# A nanobody interface on a LAGLIDADG homing endonuclease domain

The surface covered by the binder consisted mainly of helices, with adjoining loop and strand residues, and combined aromatic side chains with several acidic ones. It belonged to a homing endonuclease LAGLIDADG domain-containing protein from Halimedineae. The binder was a 126-residue nanobody (VHH).

Target sequence: MIKKIPEKHGYYITGFTDGEGSFNISFRKRNDYLIGWKVTPCFNISQDEREILAWIKNILKCGTIRFRKDGVWMFEVNNQKALNQIILPFFDRFRFLSKKKKLQYQKFVNY

Starting binder sequence: QVQLVESGGGLVQAGGSLRLSCAASGNIPSSYVMGWYRQTPGSQRELVATIFSRRRGRAGNTNYVDSVKGRFTISGDNAKNTVYLQMSSLKPEDTAVYYCNLMSFPKHSPGAYDYWGQGTQVTVSS

Backbone model:
Amino acid sequence: MIKKIPEKHGYYITGFTDGEGSFNISFRKRNDYLIGWKVTPCFNISQDEREILAWIKNILKCGTIRFRKDGVWMFEVNNQKALNQIILPFFDRFRFLSKKKKLQYQKFVNY
Amino acid sequence: QVQLVESGGGLVQAGGSLRLSCAASGNIPSSYVMGWYRQTPGSQRELVATIFSRRRGRAGNTNYVDSVKGRFTISGDNAKNTVYLQMSSLKPEDTAVYYCNLMSFPKHSPGAYDYWGQGTQVTVSS
């Protein structure tokens, strides 16, 4: 439950996400869709070191970690239930400090 | 076990500058985040700035609360395991005890370890 996360942990995850995180909406061409595109929201964090991402996954209780070909670790959440029940409530409680990331998050939430 | 020692606090007039240092010693893993917090009497400690552990050839990410952005700069010296807070354009509301924090992420541990310094007083007179 998001309310059980200590404020310091939430604070560090949000601060880390401000620098290393991204809220993305991917578009994939799909002729089986009426509009011809599949739209997939995704939250991700990239990092050279797996340990920080493993800690974030353990705190959030969601997401997957993979290793990219370019040598970067990636924490990802693209499951809509996890996005709506965990990721969005988390960042609504532990709000971003930078104007840039606040705007990116707001666009993601409104989509 | 990690020990943190802050230094550089003191009395300064409004508009002045101070540089705080936090030296970390002990068994410091390669993955960590360090931060500066501050506290006034009767209030909880509040985050000021963070810096994440450095990667090869790259400075670690930094972040600031809005009230200090543009005035304070956090930086690190990886060779000395030391983090600095350069404070400029100081205001009376910056008066507080400043604490250094380190949270480490060991490779095979189920969680993170949290370490605090003893604090250093910063007093900004008007």

All structures and outcomes were computational predictions, not laboratory measurements. Each mutant was built on the running best and compared with it. Numbering runs sequentially along each chain and follows no antibody scheme. Substitutions always refer to the binder.

## The CDR2 and CDR3 loops

Scoring of p.Phe105Arg/p.Asp114Trp against the target placed it about level with the starting design. Neither molecule could be placed reliably on the target, so contacts could not explain the result, and these CDR3 substitutions were dropped.

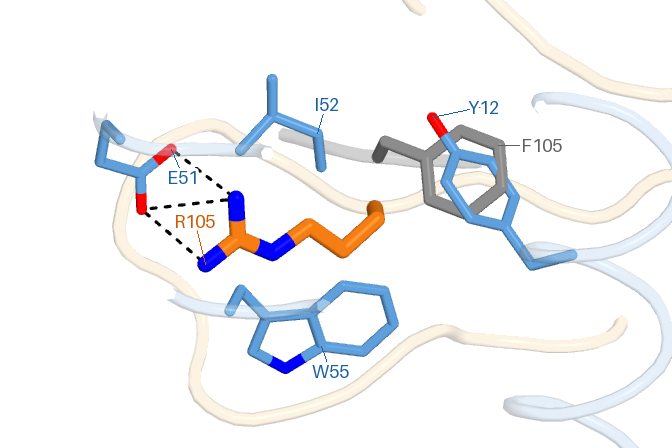
Substitution p.Phe105Arg (old side chain gray, new orange) with target Tyr12, Glu51, Ile52 and Trp55 (blue), the old binder laid onto the new pose. Dashes in these pictures mark polar contacts in a single prediction; the description keeps to bonds found in a majority of the models.

After p.Arg55Gly/p.Pro110Thr, the binder was predicted to bind much as before. Removing a CDR2 charge and a CDR3 proline left its position uncertain, and the starting design was retained.

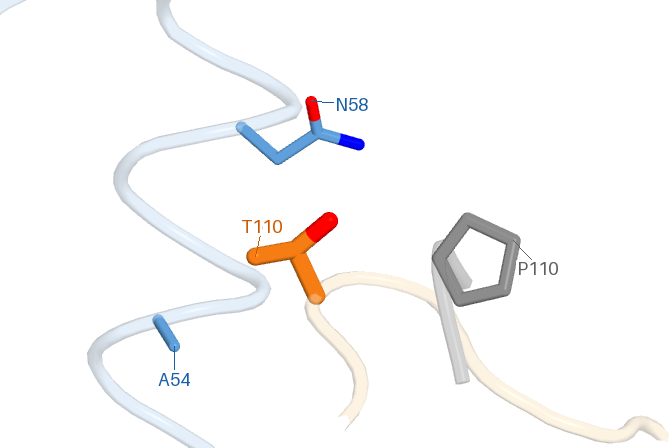
Substitution p.Pro110Thr with target Ala54 and Asn58.

For p.Arg55Gln, the computed result was tighter binding. The binder now adopted a defined pose, with its CDR2 Gln55 against target Gln47 and Asp48. Since the glycine-containing mutant had not helped, the neutral amide probably offered something beyond charge removal. This became the running best.

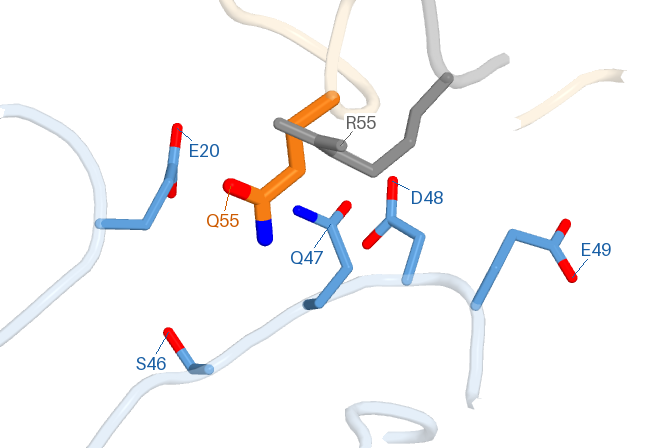
Substitution p.Arg55Gln with target Glu20, Gln47, Asp48 and Glu49.

Within the binder, p.Gln55Lys/p.Phe105Leu greatly decreased predicted affinity. Gln55 had met target Gln47 and Asp48, while binder Phe105 had rested against target Glu51, Ile52 and Trp55. The mutant had no dependable pose; the restored charge, the missing aromatic ring or both could have been responsible.

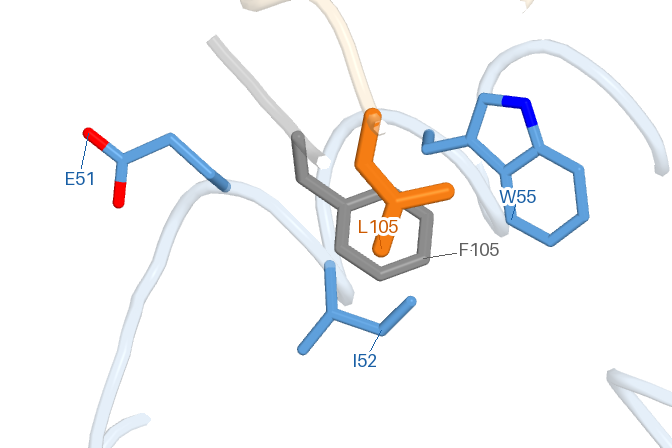
Substitution p.Phe105Leu with target Glu51, Ile52 and Trp55.

Scoring of p.Gln55His/p.Phe105Leu placed it far below the running best. The same contact sites were altered, and the pose again became uncertain. Both mutants shared the smaller Leu105, which may have covered the target helix poorly, but neither isolated it.

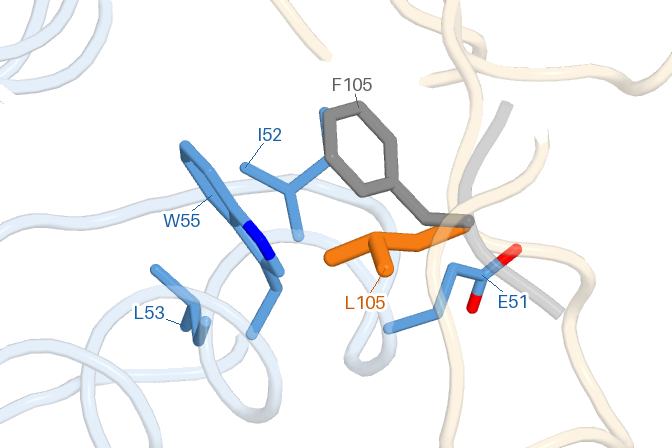
Substitution p.Phe105Leu with target Glu51, Ile52, Leu53 and Trp55, the mutant laid onto the earlier pose.

After p.Arg58Lys, the binder was expected to bind about as before. The CDR2 salt bridge to target Glu20 dwindled to a marginal contact, and binder Ser31 lost its contact with target Glu49. That bridge therefore seemed dispensable here, although Arg58 was retained.

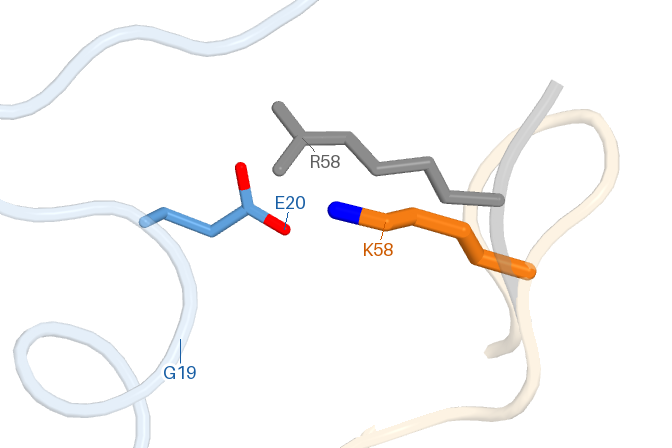
Substitution p.Arg58Lys with target Gly19 and Glu20.

## The aromatic face and its edges

For p.Ser30Asn/p.Phe52Tyr, computed binding was weaker. CDR1 Ser30 had hydrogen-bonded to target Glu49, and CDR2 Phe52 had lain against target Tyr12, Gly15 and Phe16. An added hydroxyl may have suited that largely nonpolar patch poorly, but the mutant's placement was unreliable and Asn30 could also have contributed.

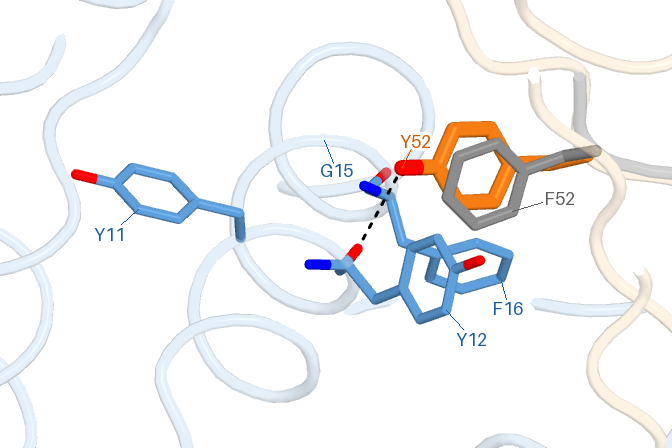
Substitution p.Phe52Tyr with target Tyr11, Tyr12, Gly15 and Phe16.

The p.Tyr32Gln/p.Val33Thr/p.Gly111Thr change decreased modelled affinity. CDR1 Val33 had contacted target Tyr12, while binder Tyr32 and Gly111 had only grazed target Ile52 and Trp55, respectively. No clear pose remained, possibly because polar groups had been introduced along a hydrophobic surface.

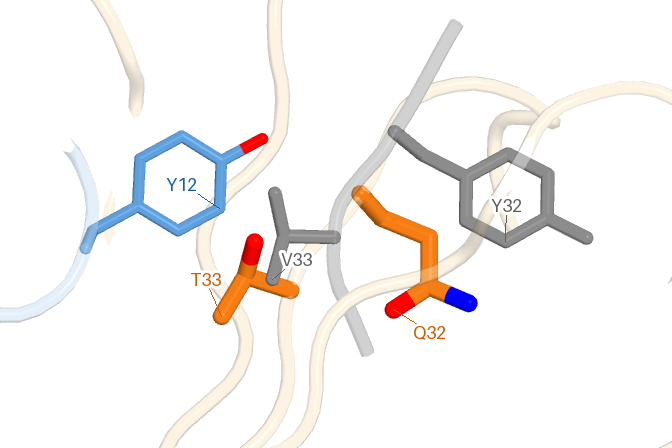
Substitutions p.Tyr32Gln/p.Val33Thr with target Tyr12.

Scoring of p.Arg56Ile/p.Asn101Ser/p.Asp114Ser put it far below the running best. The backbone of binder Arg56 had hydrogen-bonded to target Asp48. In CDR3, Asn101 had brushed target Lys8 and Tyr12, and binder Asp114 had formed a salt bridge with that lysine. Serine could not supply this charge pairing, one possible reason the pose became uncertain.

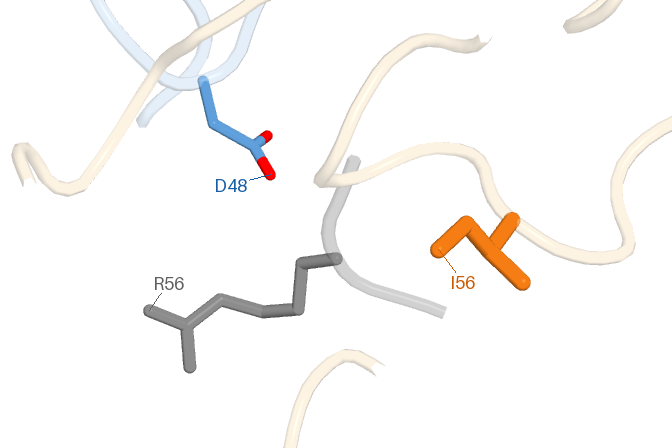
Substitution p.Arg56Ile with target Asp48, the mutant laid onto the earlier pose.

## CDR3 and neighboring loops

After p.Met34Val/p.His108Gly, the binder was predicted to bind more tightly. Neither position, in CDR1 and CDR3 respectively, touched the target consistently before or after. Binder Met103 gained contact with target His9, while binder Ser31 lost contact with target Glu49, suggesting an indirect effect on loop shape. Both substitutions were carried forward.

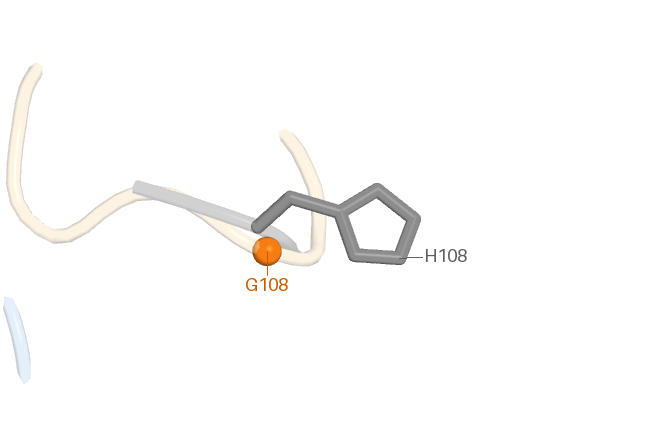
Substitution p.His108Gly, with no target residue near enough to be drawn.

For p.Tyr32Phe/p.Ser53Leu/p.Pro106Gly, computed binding was much weaker. Binder positions 32 and 53 had no persistent target contact in either form, and position 106 still skimmed target Glu51, to which binder Gly108 gained a backbone hydrogen bond. The contacts did not explain the decline.

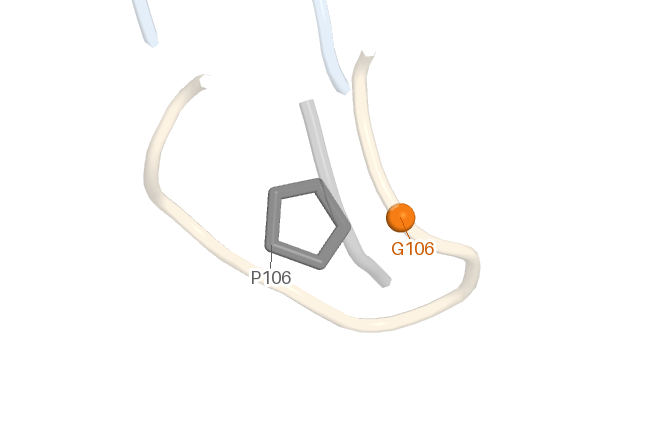
Substitution p.Pro106Gly, with no target residue near enough to be drawn.

Within CDR3, p.Met103Leu/p.Ser104Leu/p.Ala112Pro increased predicted affinity. Leu103 kept methionine's contacts with target Tyr12 and Trp55 but not those with Lys8 and His9. Binder position 104 still made no lasting contact, and Pro112, like alanine, lay against target Trp55. Binder Gly108 gained a backbone hydrogen bond to target Glu51. The loop may have become better organized, though no substitution was isolated, and all were kept.

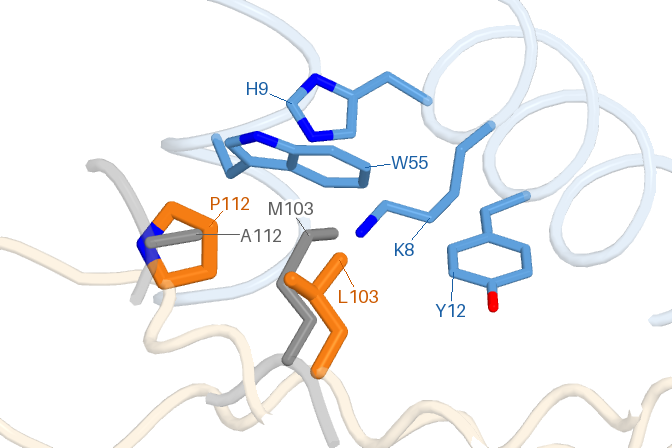
Substitutions p.Met103Leu/p.Ala112Pro with target Lys8, His9, Tyr12 and Trp55.

## The acidic edge and the target Tyr12 region

Scoring of p.Gln55Arg/p.Pro112Ala placed this double reversion below the running best. Gln55 had contacted target Glu20 and Asp48 and hydrogen-bonded to target Gln47; arginine instead formed a salt bridge with target Glu49. Binder Ala112 still met target Trp55. Binder Asn63 and Pro110 gained contacts, but the binder-to-target pairs Ser31–Ile52, Arg56–Asp48 and Arg58–Glu20 were lost. The new salt bridge apparently did not compensate for this rearrangement.

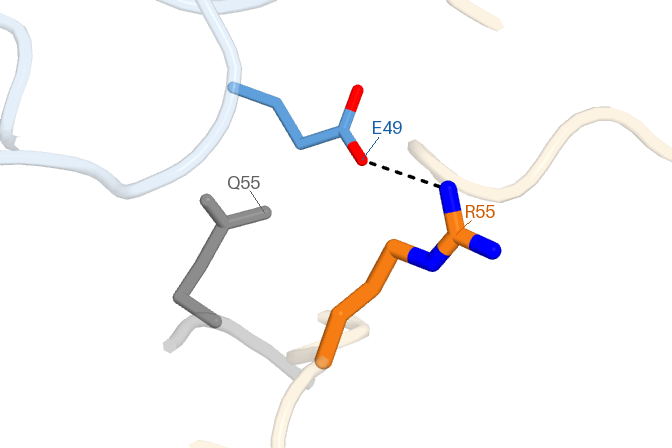
Substitution p.Gln55Arg with target Glu49, the old binder laid onto the new pose.

After p.Phe52Val/p.Arg56Lys/p.Phe105Tyr, the binder was expected to bind far more loosely. Its phenylalanines had covered the target patches around Phe16 and Ile52, and its Arg56 had engaged target Asp48 and Val72. The mutant could not be positioned reliably, perhaps because one ring was removed and the other made more polar.

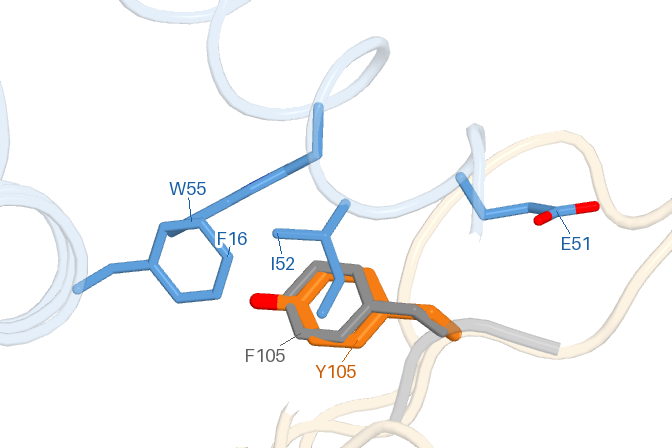
Substitution p.Phe105Tyr with target Phe16, Glu51, Ile52 and Trp55.

For p.Gln55His/p.Asn101Val, the computed result was much weaker binding. Gln55 had hydrogen-bonded to target Gln47, and binder Asn101 to target Tyr12 while touching target Lys8. The pose was unresolved without these amides, consistent with a need for their hydrogen bonding at one or both sites.

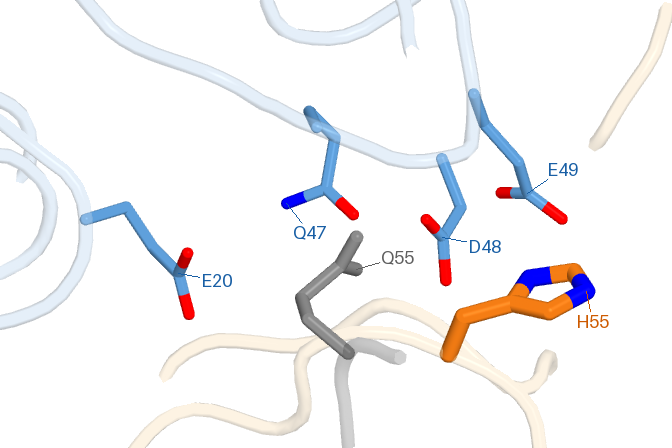
Substitution p.Gln55His with target Glu20, Gln47, Asp48 and Glu49.

The p.Gly35Glu/p.Asn101Gly change sharply decreased modelled affinity. It removed the amide that bonded to target Tyr12 and put a larger, charged residue where CDR1 Gly35 had lightly touched the same tyrosine. Either could have accounted for the uncertain placement that followed.

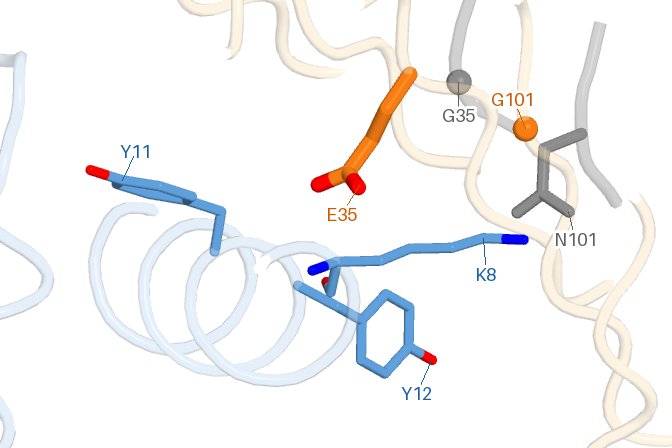
Substitutions p.Gly35Glu/p.Asn101Gly with target Lys8, Tyr11 and Tyr12.

## The target segment from Glu49 to Trp55

Scoring of p.Ser30Ala/p.Pro106Tyr placed it above the running best. Binder position 30 exchanged its hydrogen bond to target Glu49 for a faint contact, and binder Tyr106, like proline, only grazed target Glu51. These contacts did not account for the gain. Both substitutions were carried forward.

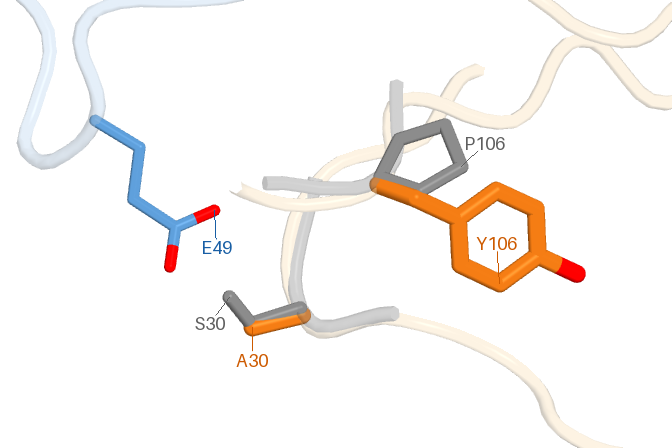
Substitutions p.Ser30Ala/p.Pro106Tyr with target Glu49.

After p.Ser31Tyr/p.Phe52Val, the binder was predicted to bind far more loosely. Tyr31 still touched target Glu49 and Ile52 but hydrogen-bonded to Asp48 instead of Glu49. Binder Val52 reached target Gly15 and Phe16 but no longer Tyr12. Binder Arg54 gained a salt bridge to target Glu20, and binder Arg56 escaped the like charge of target Arg68, yet the hydrogen bonds from binder Gln55 to target Gln47 and from Arg56 to target Asp48 disappeared. Reduced aromatic packing and a shifted CDR2 plausibly outweighed the gains.

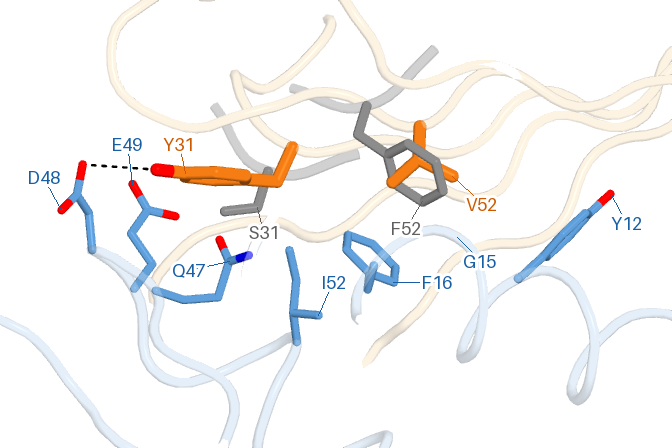
Substitutions p.Ser31Tyr/p.Phe52Val with target Tyr12, Phe16, Asp48, Glu49 and Ile52.

For p.Pro112Ser, computed binding was weaker. Serine stayed against target Trp55 and added a hydrogen bond to it, and binder Arg56 was no longer near target Arg68. However, binder Ser31 lost its hydrogen bond to target Glu49, and binder Val33 its contact with target Phe16. Proline's rigidity may have supported the wider interface, and it was retained.

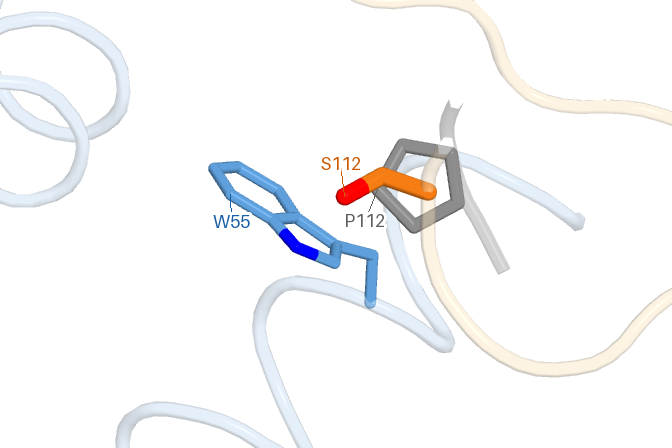
Substitution p.Pro112Ser with target Trp55.

## The whole interface

The best design overall carried p.Ser30Ala/p.Met34Val/p.Arg55Gln/p.Met103Leu/p.Ser104Leu/p.Pro106Tyr/p.His108Gly/p.Ala112Pro. Its predicted binding was far better than that of the start, and its interface was modelled with confidence.

Final binder sequence: QVQLVESGGGLVQAGGSLRLSCAASGNIPASYVVGWYRQTPGSQRELVATIFSRQRGRAGNTNYVDSVKGRFTISGDNAKNTVYLQMSSLKPEDTAVYYCNLLLFYKGSPGPYDYWGQGTQVTVSS

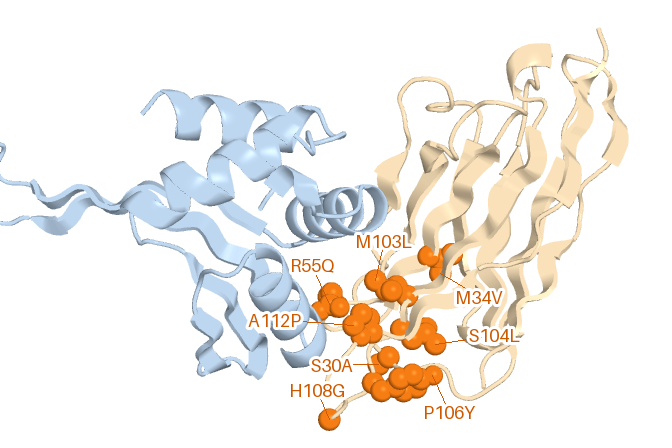
The final complex, with the target pale blue, the binder pale orange and side chains differing from the start as orange spheres.

The predictions favored nonpolar coverage of target Tyr12, Phe16, Ile52 and Trp55, supplied by binder phenylalanines at 52 and 105 together with Val33, Leu103 and a rigid Pro112. Binder Asn101 and framework Tyr37 hydrogen-bonded to target Tyr12, and binder Asp114 paired with target Lys8.

At the acidic edge, they favored neutral glutamine at binder position 55, bonded to target Gln47 and the Asp48 backbone. Nearby, the binder's small Ser31 bonded to target Glu49, and its Arg56 and Arg58 paired with target Asp70 and Glu20, although lysine was tolerated at 58.

Single substitutions argued against arginine at binder position 55 and serine at 112. Combined mutants suggested, less firmly, avoiding smaller or more polar residues at 52 and 105 and any replacement of Asn101. An added salt bridge or hydrogen bond did not improve predicted binding when established contacts elsewhere were broadly disrupted.